Client: My target is a nitroreductase family deazaflavin-dependent oxidoreductase from Actinomycetes.

Target sequence: MRGPIQNALRVFTRTMRPVALRSAGKEGSGTSVVRHVGRRSGRTYETPVIAARHDDQFLIALPYGERTDWLKNVLGKGSAAIVASGHTYEVDQPEVIPMAEATAYFRPREQRMHRQFHVETALRVRQQPEAHP

Starting binder: MPEAEQLAEDKRAALREFAAIYRLFRSDPGARREFQRAKYLLFLVLRALDPDDDPVPDDDVDLEAFFERLIDDLESGDDEAYIDRQIDEFLAQQ

Modelled complex:
């Protein structure tokens, strides 16, 4: 049974996800998109995230912890796509790491946010080499 | 609709929707985890909409004070244009 605030959070999330996805991943946006494949459905889903890029890696904050469906999908498949700054990147080698190892790659404003909201972990993924450049 | 007007409306909608969650948290302060998740989602939405803004204050006290005022204004049935202006001013100050 869910209480009233858990229901309101579910409604807020469902209402705001399309709003966030309207802009996420585009050039100039402050958020990115993880495109991941459902473990049962086989369908592609999109989740808006705060991500940082360093060389061929993306670091994605995990503010809701490690038990979210999107993270399970990425870890289970071992690959995903990241849409960032108007480009789509195929990524693999997902690994959950402490936020302390990732924090320096985020913008200062995002670092403050991660401290304020007690974000403890990040997902590290690696951009796949272009097979046919 | 001009992109700037749509952007402002999307930000206002996000803050208005979050106010409902804040109101429920006031009635059930034991739901801190859920409230923190909602705050992060609000920030994520606002950064998706306008990355040049930094809408989350450094201090939760400022954010909470804003939502206390916003809830009072909404419950009073204040003019929508006045409420929109308060939201716009809050976002501009961050």
């Amino acid at each position: 049974m869910r209480g009233p605030i858990q229901n309101a959070l579910r409604v807020f999330t469902r209402t705001m996800r399309p709003v966030a996805l309207r802009s996420a991943g585009k050039e100039g946006s402050g958020t990115s998109v993880v495109r991941h494949v459902g473990r049962r459905s086989g369908r592609t889903y999109e989740t808006p995230v705060i991500a940082a890029r360093h060389d061929d890696q993306f670091l994605i904050a995990l503010p809701y912890g490690e038990r979210t469906d999107w993270l399970k999908n990425v870890l289970g498949k071992g690959s995903a796509a990241i849409v960032a700054s108007g480009h789509t990147y195929e990524v693999d080698q997902p690994e959950v790491i402490p936020m302390a190892e990732a924090t320096a790659y985020f913008r200062p404003r995002e670092q403050r946010m991660h401290r304020q909201f007690h974000v403890e972990t990040a997902l590290r993924v690696r951009q796949q080499p272009e097979a046919h450049p | 609709m001009p992109e700037a007007e749509q952007l402002a409306e999307d930000k206002r909608a996000a803050l208005r929707e979050f106010a409902a969650i804040y109101r429920l948290f006031r009635s059930d302060p034991g739901a801190r985890r859920e409230f923190q998740r909602a705050k992060y989602l609000l920030f994520l939405v606002l950064r998706a909409l306008d990355p040049d803004d930094d809408p989350v204050p450094d201090d939760d006290v400022d954010l909470e004070a804003f939502f206390e005022r916003l809830i009072d204004d909404l419950e009073s049935g204040d003019d929508e244009a006045y409420i929109d202006r308060q939201i716009d001013e809050f976002l501009a100050q961050q």

Consultant: Every structure and outcome here is a computed prediction, not a laboratory measurement.

Client: How does F25L+L42M+D54E affect the favourability of binding?

Consultant: Predicted favourability drops sharply, and no reliable pose emerges. Originally, binder F25 and L42 touch target I5 and F12, while D54 pairs with target R109 and R112. These conservative mutations may disturb that fit, but none can be singled out.

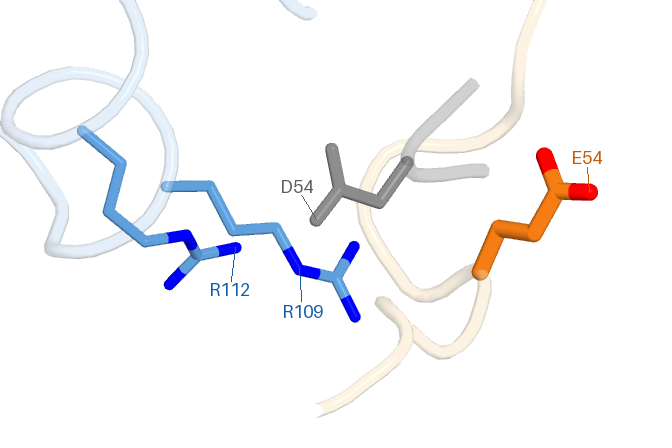
D54E, laid onto the earlier pose near R109 and R112, with the old side chain gray, the new orange and target residues blue. In every panel, a dashed line is a polar contact in that particular model; the text goes by what most predictions agree on, which may be fewer bonds.

Client: Does A14S+R37P+L44K hold the target more tightly?

Consultant: No, its predicted grip is far looser, with no dependable pose. Proline could disrupt the binder's second helix where R37 meets target L9 and Y64. Lysine brings charge where L44 rests against target T31, P48 and V49.

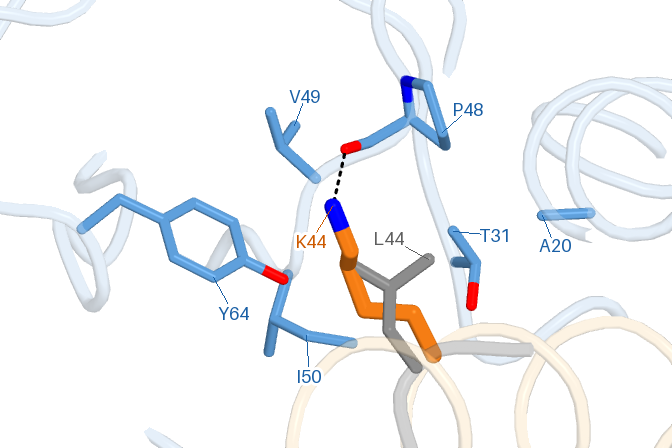
L44K with target T31, P48 and V49.

Client: Would binding be better or worse after E34A+L41M+R47N?

Consultant: Worse, in the prediction. Binder 34 loses its hydrogen bond to target Q6, and 41 shifts off target F12 toward M16 and R17. N47 hydrogen-bonds to target G30 but gives up the salt bridge to E110, apparently a poor exchange overall.

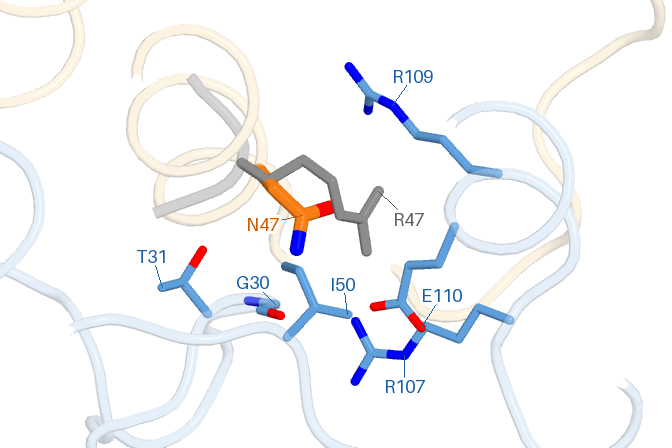
R47N with target G30, I50 and E110.

Client: What does I21V+L24A+Y40P do to favourability?

Consultant: It is predicted to be about unaffected. Binder P40 keeps target P63 and F117 but loses M113, H114 and V119. The smaller V21 and A24 reach additional residues on the target's first helix, which may compensate.

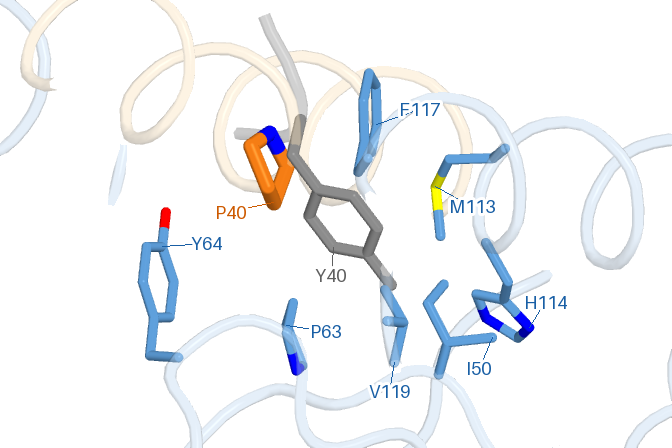
Y40P with target P63, M113, H114 and F117.

Client: Is the grip tighter with R37Q+D53A?

Consultant: Seemingly yes, as modelled, so this becomes the incumbent. Binder Q37 keeps arginine's contacts with target L9 and Y64, while position 53 merely stops grazing target R109. The contacts leave the gain unexplained.

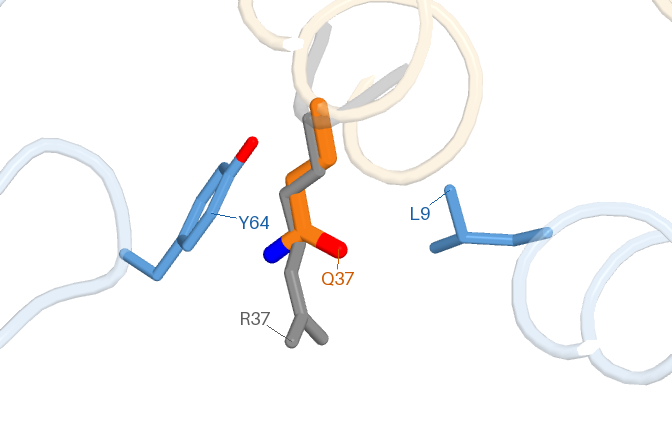
R37Q with target L9 and Y64.

Client: Building on that, is L24W+F25Y+E34D better or worse?

Consultant: Predicted binding is worse. Both new aromatics touch target I5. The shorter binder D34 still hydrogen-bonds to target Q6 but no longer reaches L9. Lost reach or crowding near I5 could be responsible.

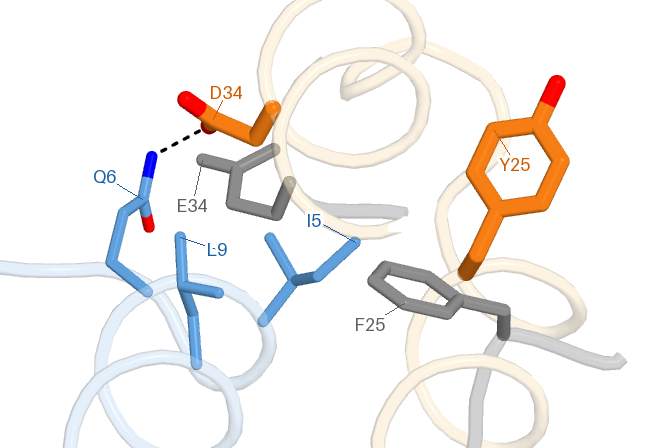
E34D and F25Y with target I5, Q6 and L9.

Client: How does favourability respond to F25L+F43Q+D58E?

Consultant: It goes down in the prediction. Binder 58 trades its salt bridge with target R112 for contact with Q116. Q43 still touches target M113 and F117, though a polar amide probably suits those greasy neighbours less than a ring.

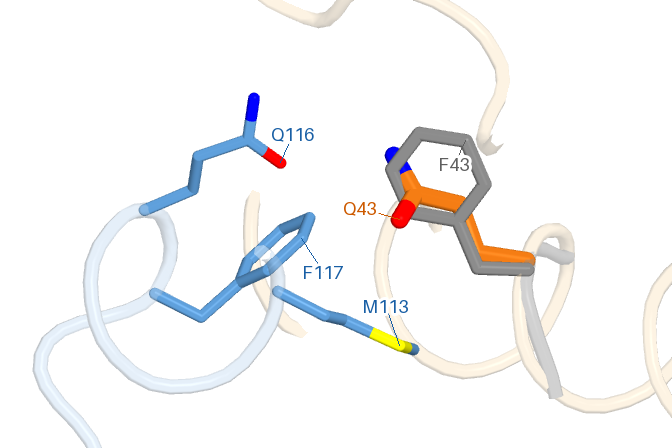
F43Q with target M113 and F117.

Client: Does E17G+L24A+L41F hold on more tightly?

Consultant: It is predicted to, and becomes the incumbent. Binder F41 keeps leucine's contacts with target F12, T13 and M16 and adds R17 and Y64. The broader ring plausibly fills this patch better, although the mutations are not separated. G17 largely withdraws from the target, and A24 still touches its I5.

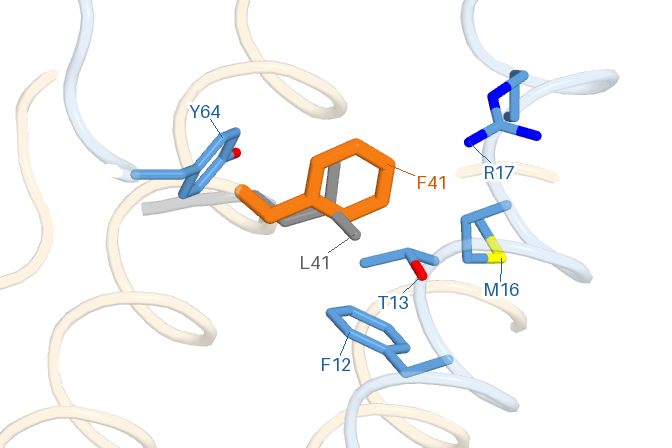
L41F with target F12, T13, M16, R17 and Y64.

Client: From there, would F25Y+L44I+P55E bind better or worse?

Consultant: Neither; predicted binding is similar. Binder I44 keeps target P48 and I50, loses V49, and makes a backbone hydrogen bond with T31. Position 55 leaves target M113, while 25 stays on I5. Another aliphatic side chain seems acceptable at 44.

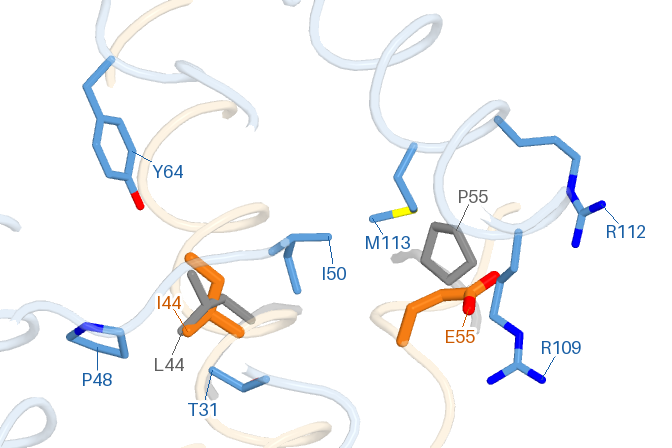
L44I and P55E with target T31, P48, I50 and M113.

Client: How is favourability affected by L7M+A14D+F25S?

Consultant: It falls steeply in the prediction, leaving no trustworthy pose. Binder A14 sits just beside target F12 and M16, an awkward place for a charge. Serine at 25 also removes hydrophobic bulk next to target I5.

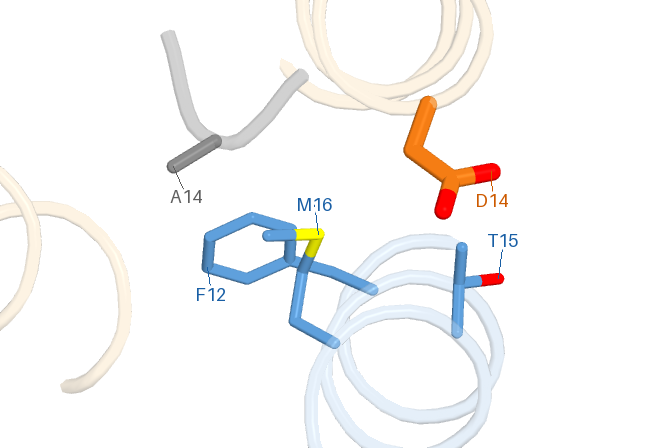
A14D, laid onto the earlier pose near target F12 and M16.

Client: Does F18Q+F35N+V56E grip more tightly?

Consultant: No, the modelled grip is much weaker and the pose uncertain. Binder F18 lies against target F12, F35 grazes I5, and V56 makes a backbone hydrogen bond with Q116. Making all three polar could cost both interface packing and the binder's own stability.

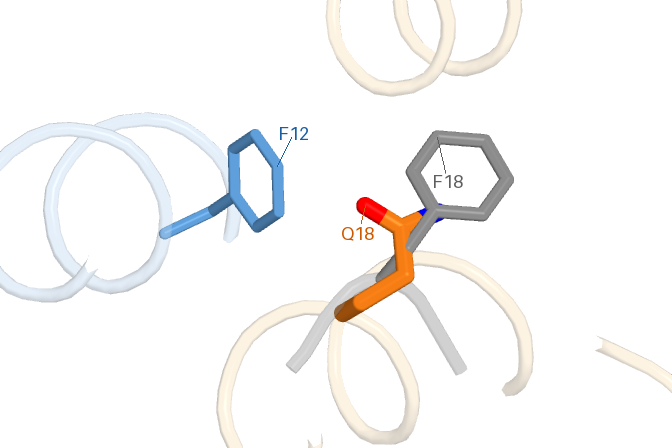
F18Q with target F12.

Client: Better or worse after L7S+A24V+F41M?

Consultant: Far worse, by prediction. Binder M41 loses target F12 and Y64, echoing the earlier methionine's loss of F12, which suggests a ring fits better. V24 keeps target I5, but binder F25 and A31 lose it. Position 7 makes no lasting target contact, so any effect there is probably indirect.

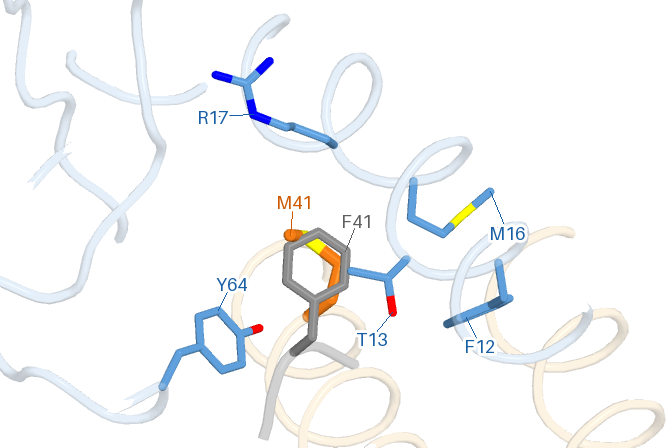
F41M with target F12, M16 and Y64.

Client: What happens to favourability with A13M+Y40F+F43L?

Consultant: Little change is predicted. Binder F40 keeps all of tyrosine's packing but loses the hydrogen bond to target H114, so the hydroxyl looks dispensable. M13 stays on target M16, and L43 covers target M113 and F117.

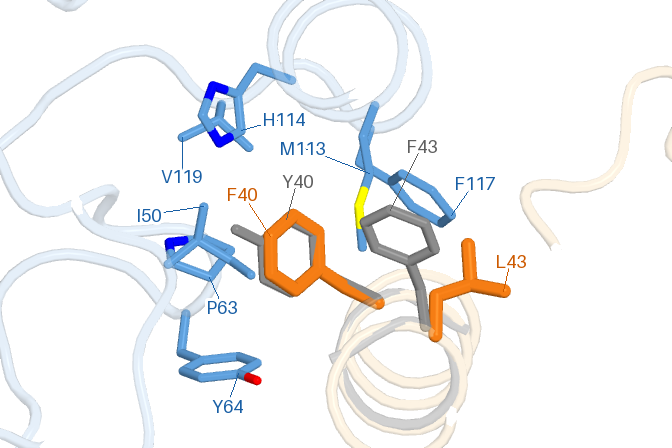
Y40F and F43L with target M113, H114 and F117.

Client: Does F25M+F43Q+L44Y hold tighter?

Consultant: No, its predicted hold loosens greatly. Binder Y44 adds target A20 and a hydrogen bond to the V49 backbone, but binder Y40 loses target I50 and its bond to H114. The larger ring may displace its neighbours, and Q43 again puts a polar group against target M113.

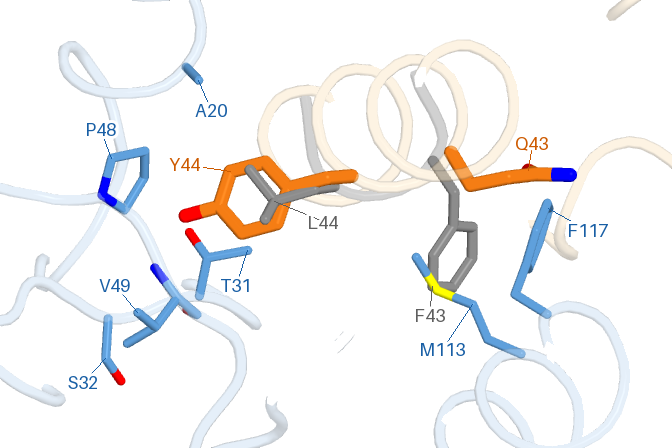
L44Y and F43Q with target A20, V49, M113 and F117.

Client: Would F41Y+L44V bind better or worse?

Consultant: Neither, it is expected to be similar. Binder Y41 keeps target F12, T13 and M16, exchanging R17 and Y64 for P48. V44 retains target P48 and I50, as isoleucine does. Both sites seem to accept close chemical relatives.

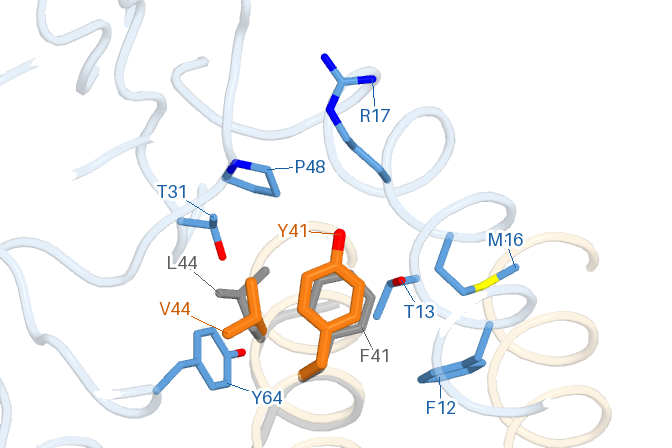
F41Y and L44V with target F12, M16 and P48.

Client: How does F41V+L42F+A48Y affect favourability?

Consultant: Computed favourability plunges. Binder V41 loses target T13, M16 and R17, and F42 only brushes F12. Y48 extends onto target P48, V49 and I50, where binder L44 already sits, so it may crowd that site.

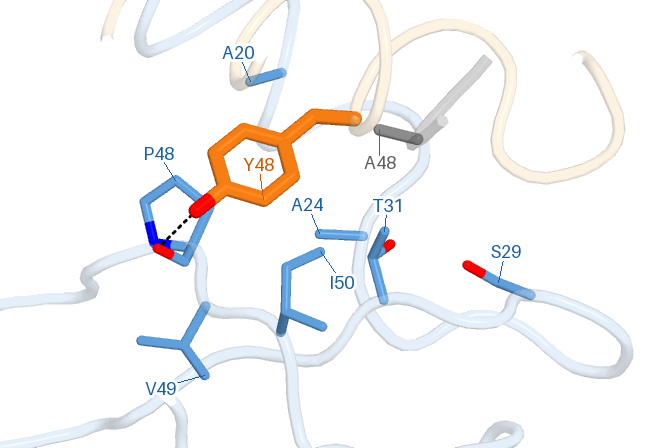
A48Y with target A20, P48, V49 and I50.

Client: Is the hold tighter with A31K+L44V+D54S?

Consultant: Seemingly not; the predicted grip stays similar. Binder K31 still touches target I5, and V44 behaves as before. S54 gives up the salt bridges to target R109 and R112, suggesting they are not essential.

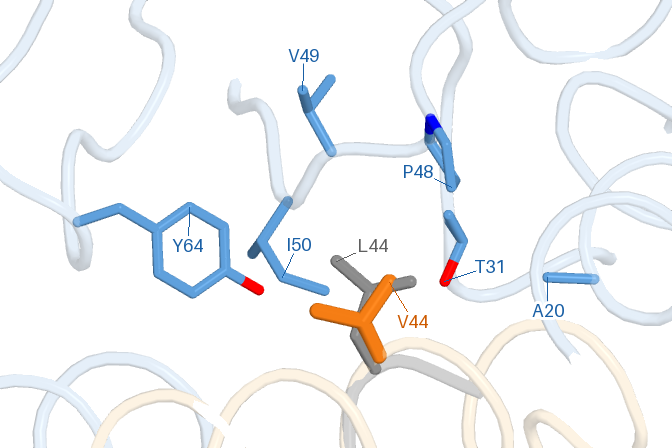
L44V with target T31, P48 and I50.

Client: And is binding better or worse after I21V+F43Y+D54A?

Consultant: Better, as predicted, making this the incumbent. Binder V21 exchanges target L9 for I5, and Y43 stays on M113. A54 replaces its salt bridges with a backbone hydrogen bond to target R109, while binder D58 pairs with R112. The loop may settle more comfortably, but no mutation earns sole credit.

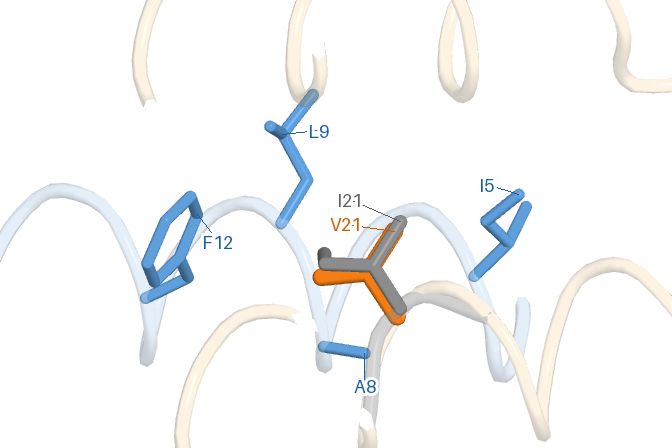
I21V with target I5, A8, L9 and F12.

Client: Which design is best overall?

Consultant: That one, carrying E17G+I21V+L24A+R37Q+L41F+F43Y+D53A+D54A. It is predicted to bind far better than the start, with a confidently modelled interface.

Final binder: MPEAEQLAEDKRAALRGFAAVYRAFRSDPGARREFQQAKYFLYLVLRALDPDAAPVPDDDVDLEAFFERLIDDLESGDDEAYIDRQIDEFLAQQ

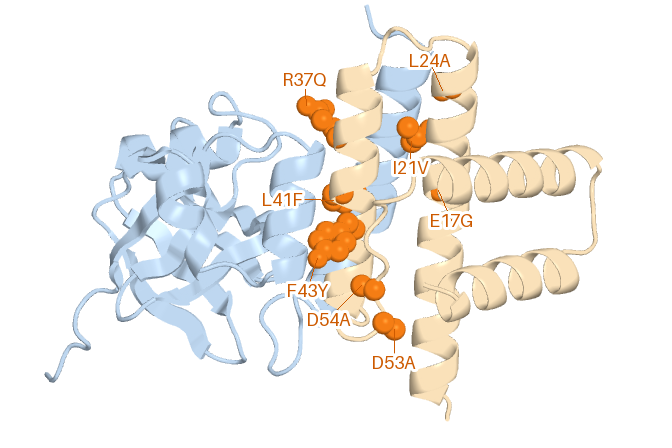
The final complex, with the target pale blue, the binder pale orange and mutated side chains as orange spheres.

Client: What does this target want from a binder?

Consultant: The predictions favour hydrophobic coverage of the target's first helix, from I5 to M16, by binder F18, V21, F25, L42 and V45, with an aromatic at 41. They also favour an aliphatic residue at binder 44 against target P48 and I50, a small one at 48, and a hydrophobic or aromatic one at 43 against target M113. A ring at binder 40 spans target P63 to F117, though one variant does without it.

Around the edges, the best design keeps binder E34 bonded to target Q6, R47 paired with E110 and D58 with R112, while 53 and 54 need no charge. Since mutations come in groups, the cautions are inferences: avoid charge at binder 14, polar replacements at 18, 35 and 43, proline at 37, methionine or valine at 41, lysine or tyrosine at 44, and bulk at 48.